Substitutions in a minibinder designed against MraZ

The target is the transcriptional regulator MraZ from Planctomycetales. Its binding site consists mainly of strands and loops near the N-terminus, joined by a few residues from later in the chain. The surface is polar and rich in arginine. The binder is a helical protein of 65 residues.

Target sequence: MSSELLLGEFRRTIDDRFRLNVPNELASKLAEEGTECVLAKERPGCVSLWEPTAWKARLDASVQIVRTKAEAGRLDHRLADLQRFGRLLSTRHRTVQLAGRGRLVVPEGFREFLKVEPGGEVMVVGAAVCIEIWQIDAWLECLDTQIADFGKLLDELAN

Starting binder sequence: SREAEVKRAVREDPELGDAFFDIFAYFQEEEDAKNPGNAEAAQRAALDRAVEEMYPIVQRKLRRQ

Modelled complex:
């Protein structure tokens, strides 16, 4: 059965020109070939790849939440916090091309954040609504943390 | 080794680099389909196949120069 969600875990290599192949299963579901996409910083060692309309909607919603809190007084007297938030949003994403067969060039600035060098490996993961790209060690750490959190939740529920 | 020779050639020659990228991508798709759930093994197999496919291409290009 074809999946409409982005699912799967695929290992890829960054080449000497910081290119990687996004698996066709994920790339074809994300956007039509030749579409500009958005690459966003998530956490050190992890970036995400988004269809542009979905990213715009999430960005707008995030900005609106901050504006609503400022209007309700929850960010009273903190115009500088709004400026800092805007500055961080502006530097955490970039428009990228997803070229034929899912070719993605990791832009400068994202290479250090993703912690990759030429020849380095990444895990390309379907995260339902976006594609995530993880440096391998960061991915393994994420999985270990998730397993520990699940076990902790189960312990709390078992009384 | 053939892998070392191919890797050096693709680093030094952008045309070989592009060819290798495409060939590697093709085998990555095939190997992922053959062994779902074992991404490390699929990647190793794809690399081995890409190197073997590229080796005669690299040798031919070096002889013509």
């Amino acid at each position: 059965m074809s999946s409409e969600l982005l699912l799967g875990e695929f290992r890829r290599t960054i080449d000497d020109r910081f290119r990687l192949n996004v698996p066709n299963e994920l790339a074809s579901k994300l956007a039509e070939e030749g579409t500009e996409c958005v690459l966003a910083k998530e956490r050190p060692g992890c970036v995400s790849l988004w269809e542009p309309t979905a990213w715009k909607a999430r960005l707008d919603a995030s900005v609106q939440i901050v504006r609503t809190k400022a209007e309700a007084g929850r960010l009273d007297h903190r115009l500088a916090d709004l400026q800092r938030f805007g500055r961080l949003l502006s530097t955490r994403h970039r428009t990228v091309q997803l070229a034929g067969r899912g070719r993605l060039v990791v832009p400068e600035g994202f290479r250090e954040f993703l912690k990759v060098e030429p020849g380095g490996e990444v895990m390309v993961v379907g995260a339902a609504v976006c594609i995530e790209i993880w440096q391998i060690d960061a991915w393994l750490e994420c999985l270990d943390t998730q397993i520990a959190d699940f076990g902790k939740l189960l312990d709390e529920l078992a009384n | 080794s053939r892998e070392a020779e191919v890797k050096r050639a693709v680093r030094e020659d952008p045309e070989l680099g592009d060819a290798f990228f495409d060939i590697f991508a093709y085998f990555q798709e095939e190997e992922d389909a053959k062994n779902p759930g074992n991404a490390e093994a699929a990647q190793r197999a794809a690399l081995d196949r890409a190197v073997e496919e590229m080796y005669p291409i690299v040798q031919r290009k070096l002889r013509r120069q």

All structures and binding effects here are computed rather than measured, and they may be mistaken.

In the starting model, binder helix 2 supplies most of the interface, with Asp18, Glu29 and Asp32 forming salt bridges to target arginines and Phe21 lying across a largely polar patch. Arg11 of helix 1 and Ala39 and Gln43 of helix 3 also reach the target. Substitutions always refer to the binder, and each mutant is built on the best design so far.

The first mutant carries F21Y and is predicted to underperform the starting design. Binder Phe21, in helix 2, rests against target Asp15, Arg19, Leu20, Asn21 and Arg103. With tyrosine, no reliable bound arrangement emerges. The added hydroxyl may lack room or a suitable partner, and phenylalanine is retained.

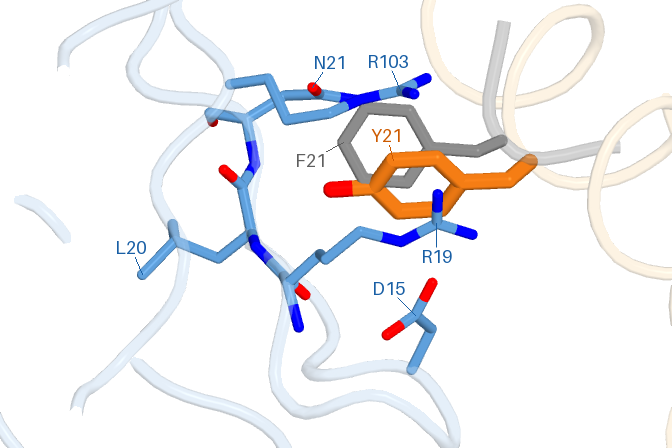
F21Y beside target Asp15, Arg19, Leu20, Asn21 and Arg103, with the old side chain in gray, the new one in orange and target residues in blue. Throughout, dashed lines are the polar contacts of just the one model drawn; the text goes by what most predictions agree on, which may be fewer bonds.

The binder bearing Q43H is predicted to outperform the starting design by a wide margin. Gln43, in helix 3, lies against target Arg11 and Arg12 and hydrogen-bonds to Thr13. Histidine preserves these interactions and also reaches target Glu121, while the backbone of binder Pro14 gains a hydrogen bond to target Arg17. The flat, rigid ring probably offers more packing surface while still satisfying the threonine. Q43H is carried forward.

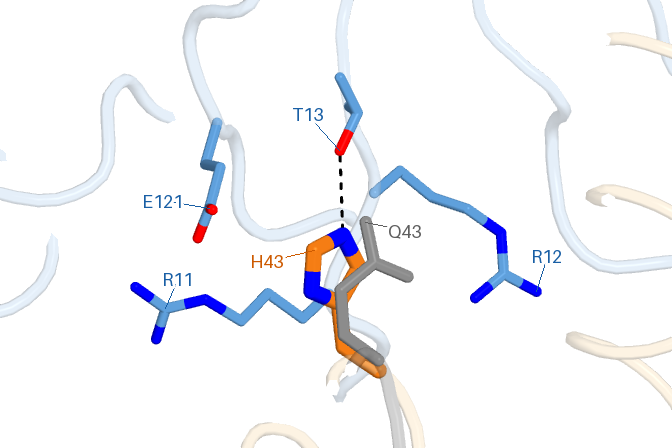
Q43H with target Arg11, Arg12, Thr13 and Glu121.

With the best design so far as the baseline, D18Q/F21Y sharply lowers predicted affinity. In helix 2, Asp18 forms salt bridges with target Arg17 and Arg19, which neutral glutamine cannot do, and Phe21 covers the adjacent patch. The mutant cannot be placed on the target with confidence. Loss of the charge plausibly contributes, but F21Y is already unfavorable alone, so the cost of D18Q is not isolated.

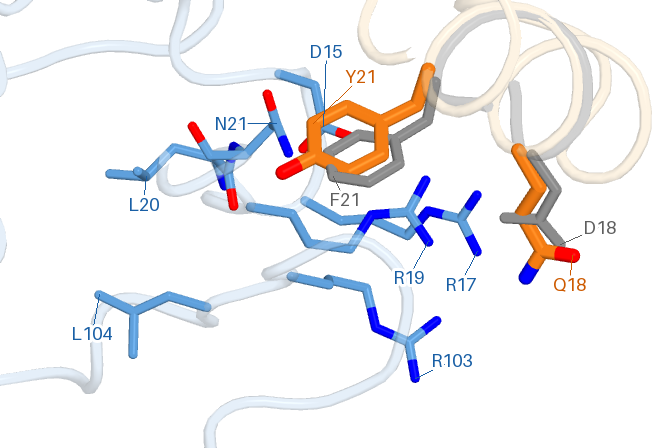
D18Q/F21Y laid onto the earlier design's pose, with target Asp15, Arg17, Arg19, Leu20, Asn21, Arg103 and Leu104.

The E12R mutant is expected to engage the target about as strongly as the best design so far. Neither glutamate nor arginine at this helix 1 position makes a persistent contact with the target, which probably explains why a charge reversal is tolerated. Glu12 stays.

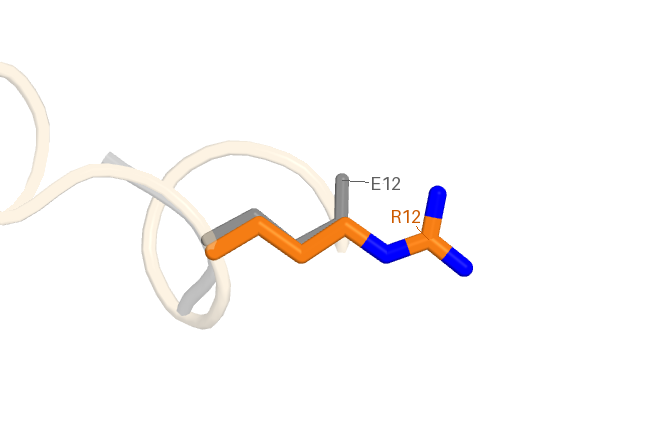
E12R, with no target residue near enough to be drawn.

Carrying E29Q, the binder falls far short of the best design so far in predicted binding. Glu29, in helix 2, forms a salt bridge with target Arg12 and rests against Asn24, hydrogen-bonding to its backbone. Glutamine still touches and hydrogen-bonds to Asn24, but the salt bridge and the backbone bond disappear. Because the two side chains are nearly the same size, the loss points to the carboxylate itself, both as a charge and as a hydrogen-bond acceptor.

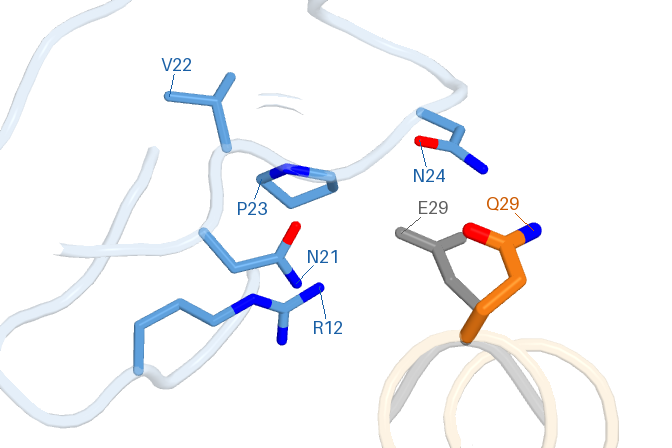
E29Q with target Arg12, Asn21, Val22, Pro23 and Asn24.

The binder bearing F21E is predicted to perform much worse than the best design so far. The Phe21 ring lies against target Arg19, Leu20, Asn21 and Arg103, whereas glutamate yields no dependable binding pose. An acid might seem suited to the neighboring arginines, but their flat guanidinium groups and aliphatic stems also pair well with an aromatic face, and partly burying a charge is costly.

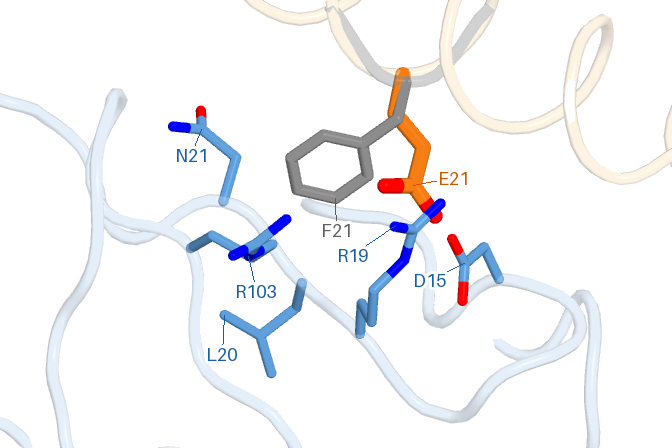
F21E laid onto the earlier design's pose, with target Asp15, Arg19, Leu20, Asn21 and Arg103.

Relative to the best design so far, F21N greatly reduces predicted affinity. The model again fails to settle on a bound position once the ring is gone. Asparagine is neutral, so an unwelcome charge cannot account for every loss at this position; the shared factor with glutamate appears to be removal of a broad nonpolar surface.

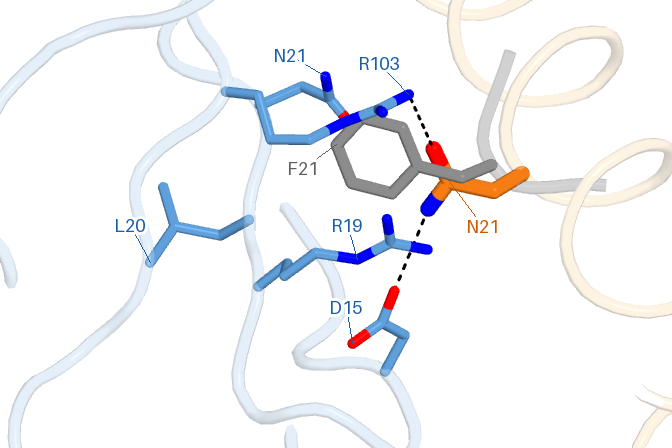
F21N with target Asp15, Arg19, Leu20, Asn21 and Arg103.

The Q28N mutant is predicted to engage the target more strongly than the best design so far. Both amides lie against target Arg12 from helix 2, so the local contact is unchanged. Elsewhere, the backbone of binder Gly17 gains a hydrogen bond to target Arg19, and binder Phe24 comes to rest on target Thr13. Shortening the side chain by one methylene may let the helix seat more closely. Q28N joins Q43H in the best design so far.

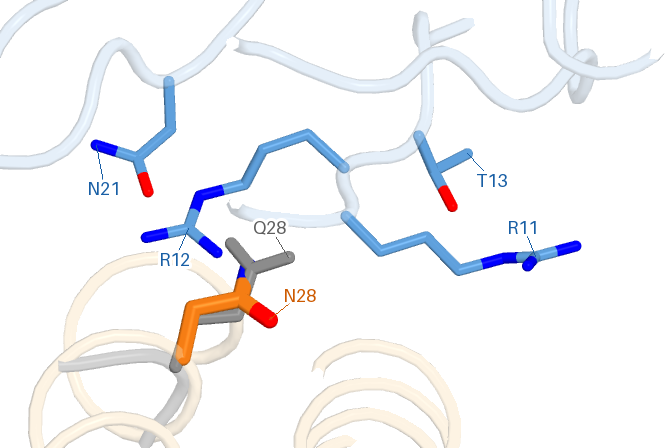
Q28N with target Arg11, Arg12, Thr13 and Asn21.

With H43R, the binder is computed to underperform the best design so far severely. His43 fits against target Arg11, Arg12 and Glu121 and hydrogen-bonds to Thr13; with arginine, the placement of the binder becomes uncertain. Although arginine could in principle pair with Glu121, it is probably too long for this spot and brings positive charge close to the target's arginines.

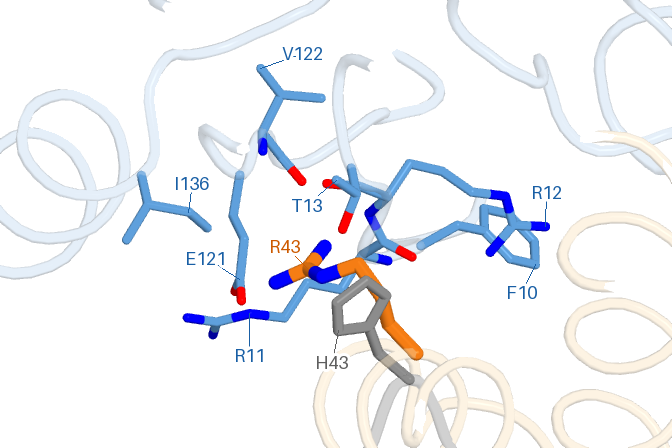
H43R laid onto the earlier design's pose, with target Phe10, Arg11, Arg12, Thr13, Glu121, Val122 and Ile136.

The binder bearing G17S is predicted to perform like the best design so far. Serine at this helix 2 position keeps the backbone hydrogen bond to target Arg19 and adds another through its side chain. Meanwhile, binder His43 gains packing with target Thr13 and a hydrogen bond to the Arg11 backbone, but leaves Glu121. An exposed hydrogen bond competes with water and may bring little net benefit. Gly17 is kept.

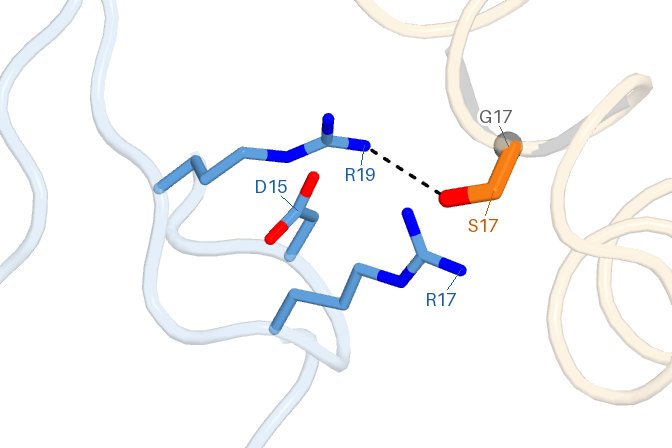
G17S with target Asp15, Arg17 and Arg19.

Against the same baseline, R11K leaves predicted affinity essentially unchanged. In helix 1, lysine lies against target Asp16 as arginine does, although binder Asp22 loses touch with target Arg101. Either long, basic side chain seems adequate beside this acidic loop residue, and the substitution is not adopted.

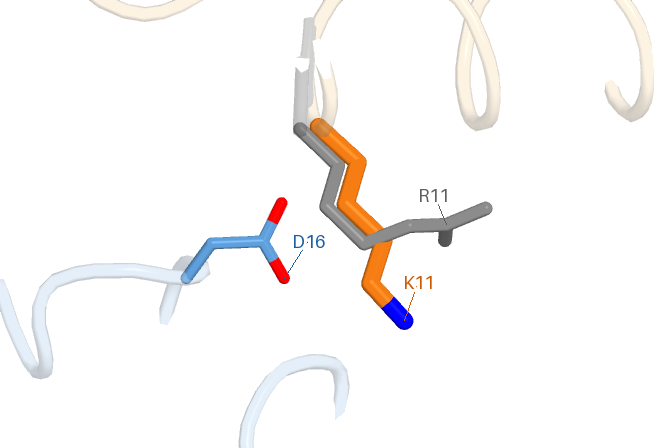
Binder substitution R11K with target Asp16.

The N28R mutant is expected to bind far less strongly than the best design so far. Asn28 sits against target Arg12, and replacing it leaves no convincing model of the complex. Crowding and repulsion between like charges are both plausible causes. Together with the gain from Q28N, this suggests that the position favors a short, neutral side chain.

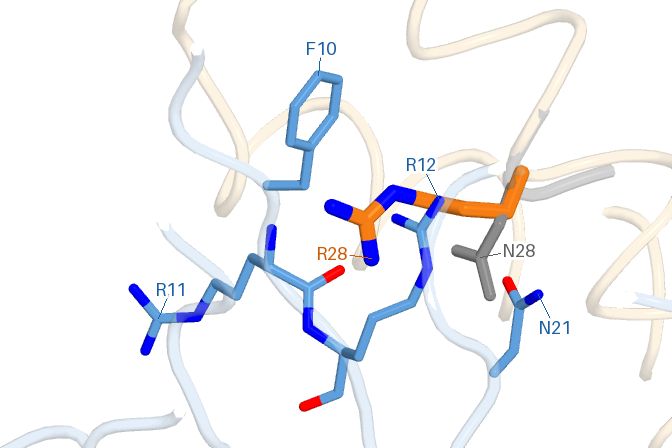
N28R laid onto the earlier design's pose, with target Phe10, Arg11, Arg12 and Asn21.

Carrying N38D, the binder roughly matches the best design so far in predicted binding. Position 38 lies in the loop before helix 3, where neither residue makes lasting contact with the target. Nearby binder Glu40 comes to lie against target Arg11, without evident benefit. Added negative charge at this noncontacting position seems to achieve little, and Asn38 stays.

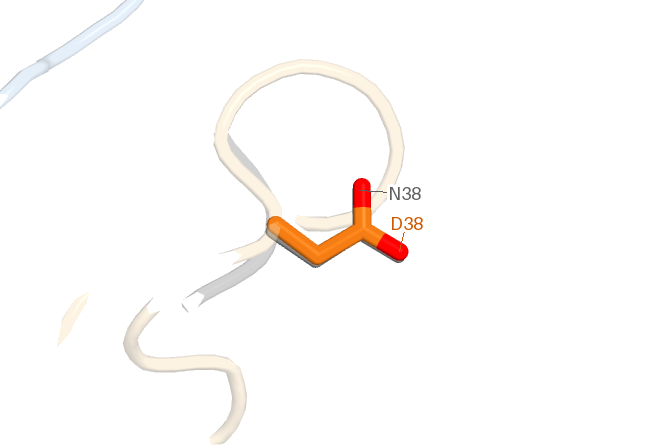
N38D, with no target residue within drawing range.

The binder bearing R11K/G17S is predicted to perform on a par with the best design so far. Binder Lys11 preserves the contact with target Asp16, and Ser17 again adds a side-chain hydrogen bond to target Arg19 alongside the backbone one. The substitutions are neutral together, as they are separately, and neither is carried forward.

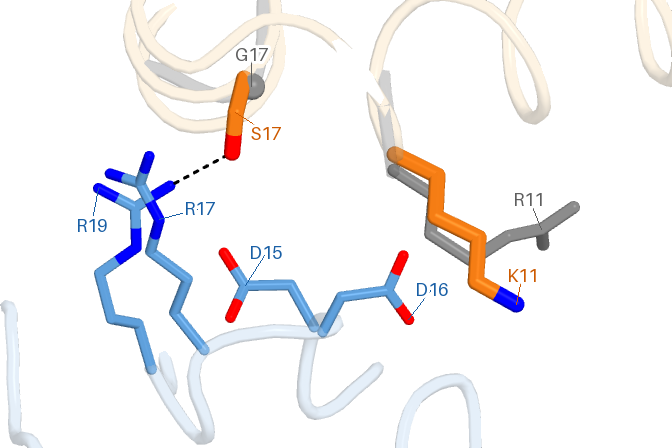
R11K/G17S with target Asp15, Asp16, Arg17 and Arg19.

Compared with the best design so far, F24L/E40T raises predicted affinity. In helix 2, leucine gives up the contact that Phe24 makes with target Thr13. In helix 3, Glu40 only grazes target Arg11, whereas threonine lies against it and forms a hydrogen bond. Binder Asn28 gains a hydrogen bond to target Asn21, and His43 trades its Glu121 contact for hydrogen bonds to the backbone of target Arg11 and Thr13. The smaller side chains may permit a closer polar fit along the strand, but neither is tested alone, so the gain belongs to the pair. Both are carried forward.

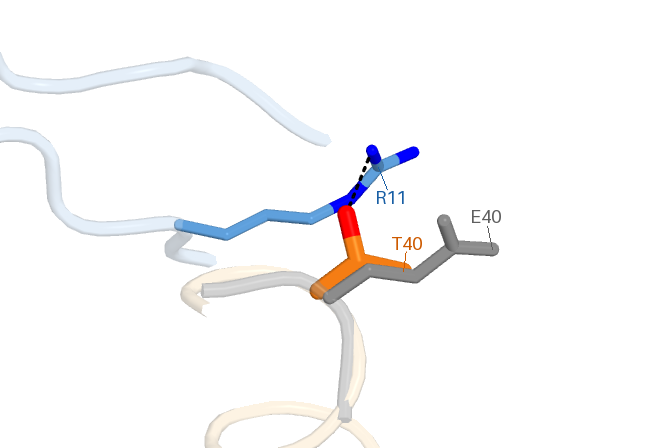
The E40T substitution with target Arg11.

The R11S/G17W mutant is predicted to engage the target much more weakly than the best design so far. Serine at binder position 11 scarcely reaches target Asp16. Trp17 lies against target Asp15 and Asp16 and hydrogen-bonds to the latter, but the backbone bond to Arg19 is gone. Binder Phe21 and His43 pick up target Asp15 and Glu121, respectively, while Pro14 loses its bond to target Arg17, and Asp22 and Ala25 leave target Arg101. The bulky indole may displace helix 2, although its effect cannot be separated from the loss of the basic side chain.

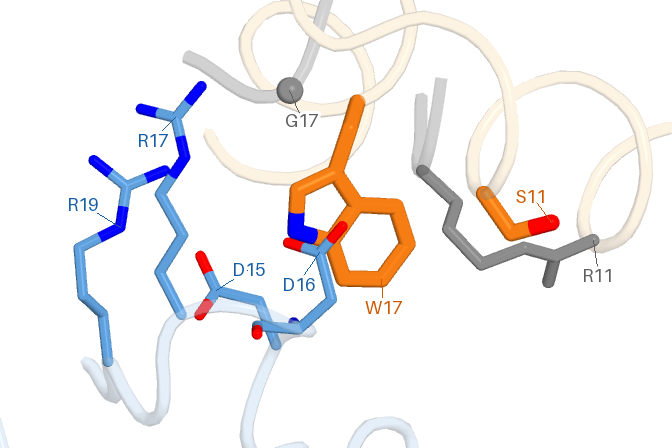
R11S/G17W with target Asp15, Asp16, Arg17 and Arg19.

With E29L, the binder ranks far below the best design so far in predicted binding. In this background, Glu29 touches target Asn24 and hydrogen-bonds to its backbone, with no salt bridge to Arg12. Leucine cannot make that hydrogen bond, and no trustworthy pose is obtained. Since glutamine also loses the backbone bond, this interaction may matter at least as much as the salt bridge.

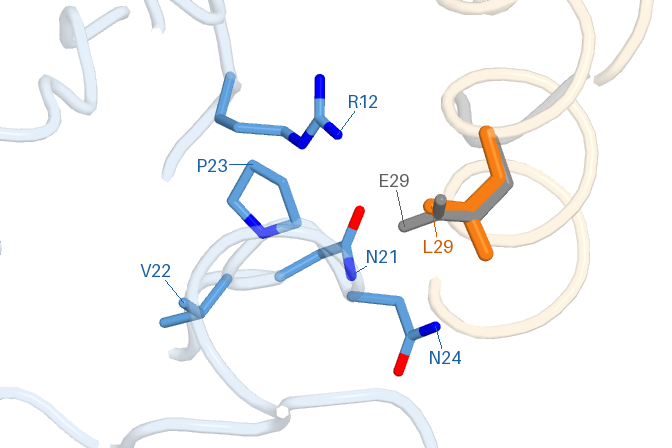
E29L laid onto the earlier design's pose, with target Arg12, Asn21, Val22, Pro23 and Asn24.

The binder bearing D32Q/A39L is predicted to underperform the best design so far by a large margin. At position 32 in helix 2, glutamine keeps the contact with target Phe10 but exchanges the Arg12 salt bridge for a hydrogen bond to the Glu9 backbone. In helix 3, Ala39 nestles against target Glu9, Phe10 and Met123, whereas the larger leucine touches only Glu9. Binder Pro14, Ala25 and Asn28 also lose their links to target Arg17, Arg101 and Asn21, respectively. Lost charge pairing, crowding or both could be responsible.

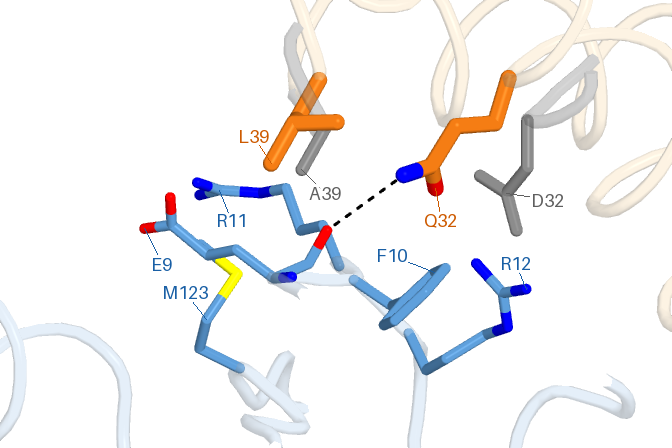
D32Q/A39L with target Glu9, Phe10, Arg11, Arg12 and Met123.

Introduced into the current best design, F21N lowers predicted affinity. This time a pose is obtained, in which the asparagine hydrogen-bonds to target Asp15, Asn21 and Arg103. The ring's packing against target Arg19, Leu20, Asn21 and Arg103 is lost, as are the hydrogen bonds from binder Pro14 to target Arg17 and from binder Asn28 to target Asn21. Even with polar partners available, a small amide apparently cannot replace the aromatic surface.

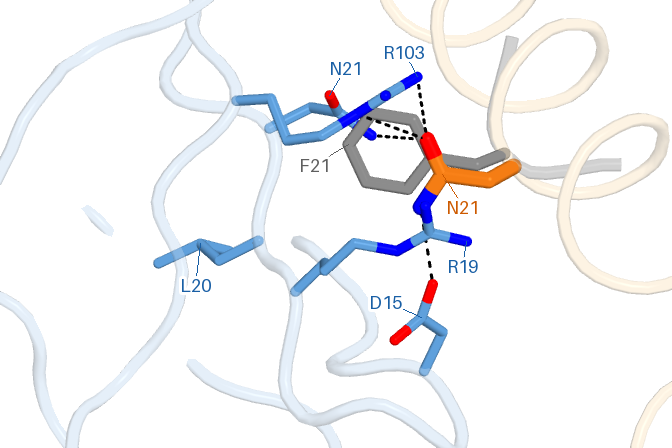
F21N in the later background, with target Asp15, Arg19, Leu20, Asn21 and Arg103.

The best design overall carries F24L/Q28N/E40T/Q43H. It is predicted to bind far better than the starting design, and its interface is modelled with confidence.

Final binder sequence: SREAEVKRAVREDPELGDAFFDILAYFNEEEDAKNPGNATAAHRAALDRAVEEMYPIVQRKLRRQ

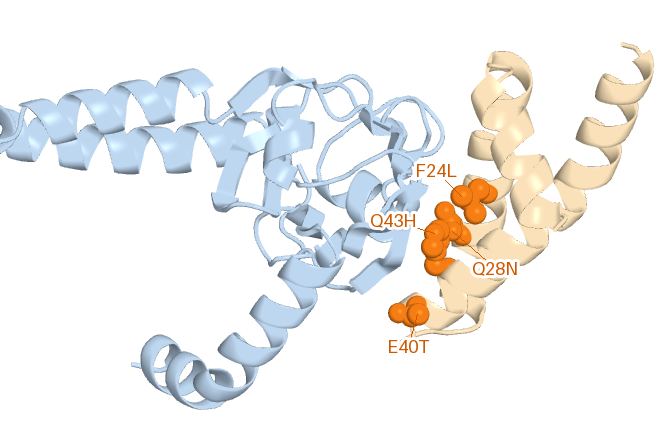
The final complex, with the target in pale blue, the binder in pale orange and side chains that differ from the start as orange spheres.

For this target, the predictions favor an interface carried by binder helix 2 and supported by helix 3. The clearest preferences are phenylalanine at position 21, against target Arg19, Leu20, Asn21 and Arg103; glutamate at 29, bonded to the target Asn24 backbone; short, neutral asparagine at 28; and histidine at 43, along the strand from target Arg11 to Thr13. Leu24 and Thr40 are favored as a pair. Acids at 18 and 32, which pair with target arginines, and a small residue at 39 appear worth keeping, though the evidence comes only from double mutants. Position 11 accepts arginine or lysine, position 17 accepts glycine or serine, and positions 12 and 38 tolerate the charge changes tried.

The predictions disfavor arginine at 28 or 43, removal of the carboxylate at 29, and tyrosine or smaller polar residues at 21. Bulk at 17 or 39 is also suspect. Overall, they favor compact side chains that preserve the aromatic contact and the bonds to the target backbone, since extra side-chain hydrogen bonds alone do not reliably improve predicted binding.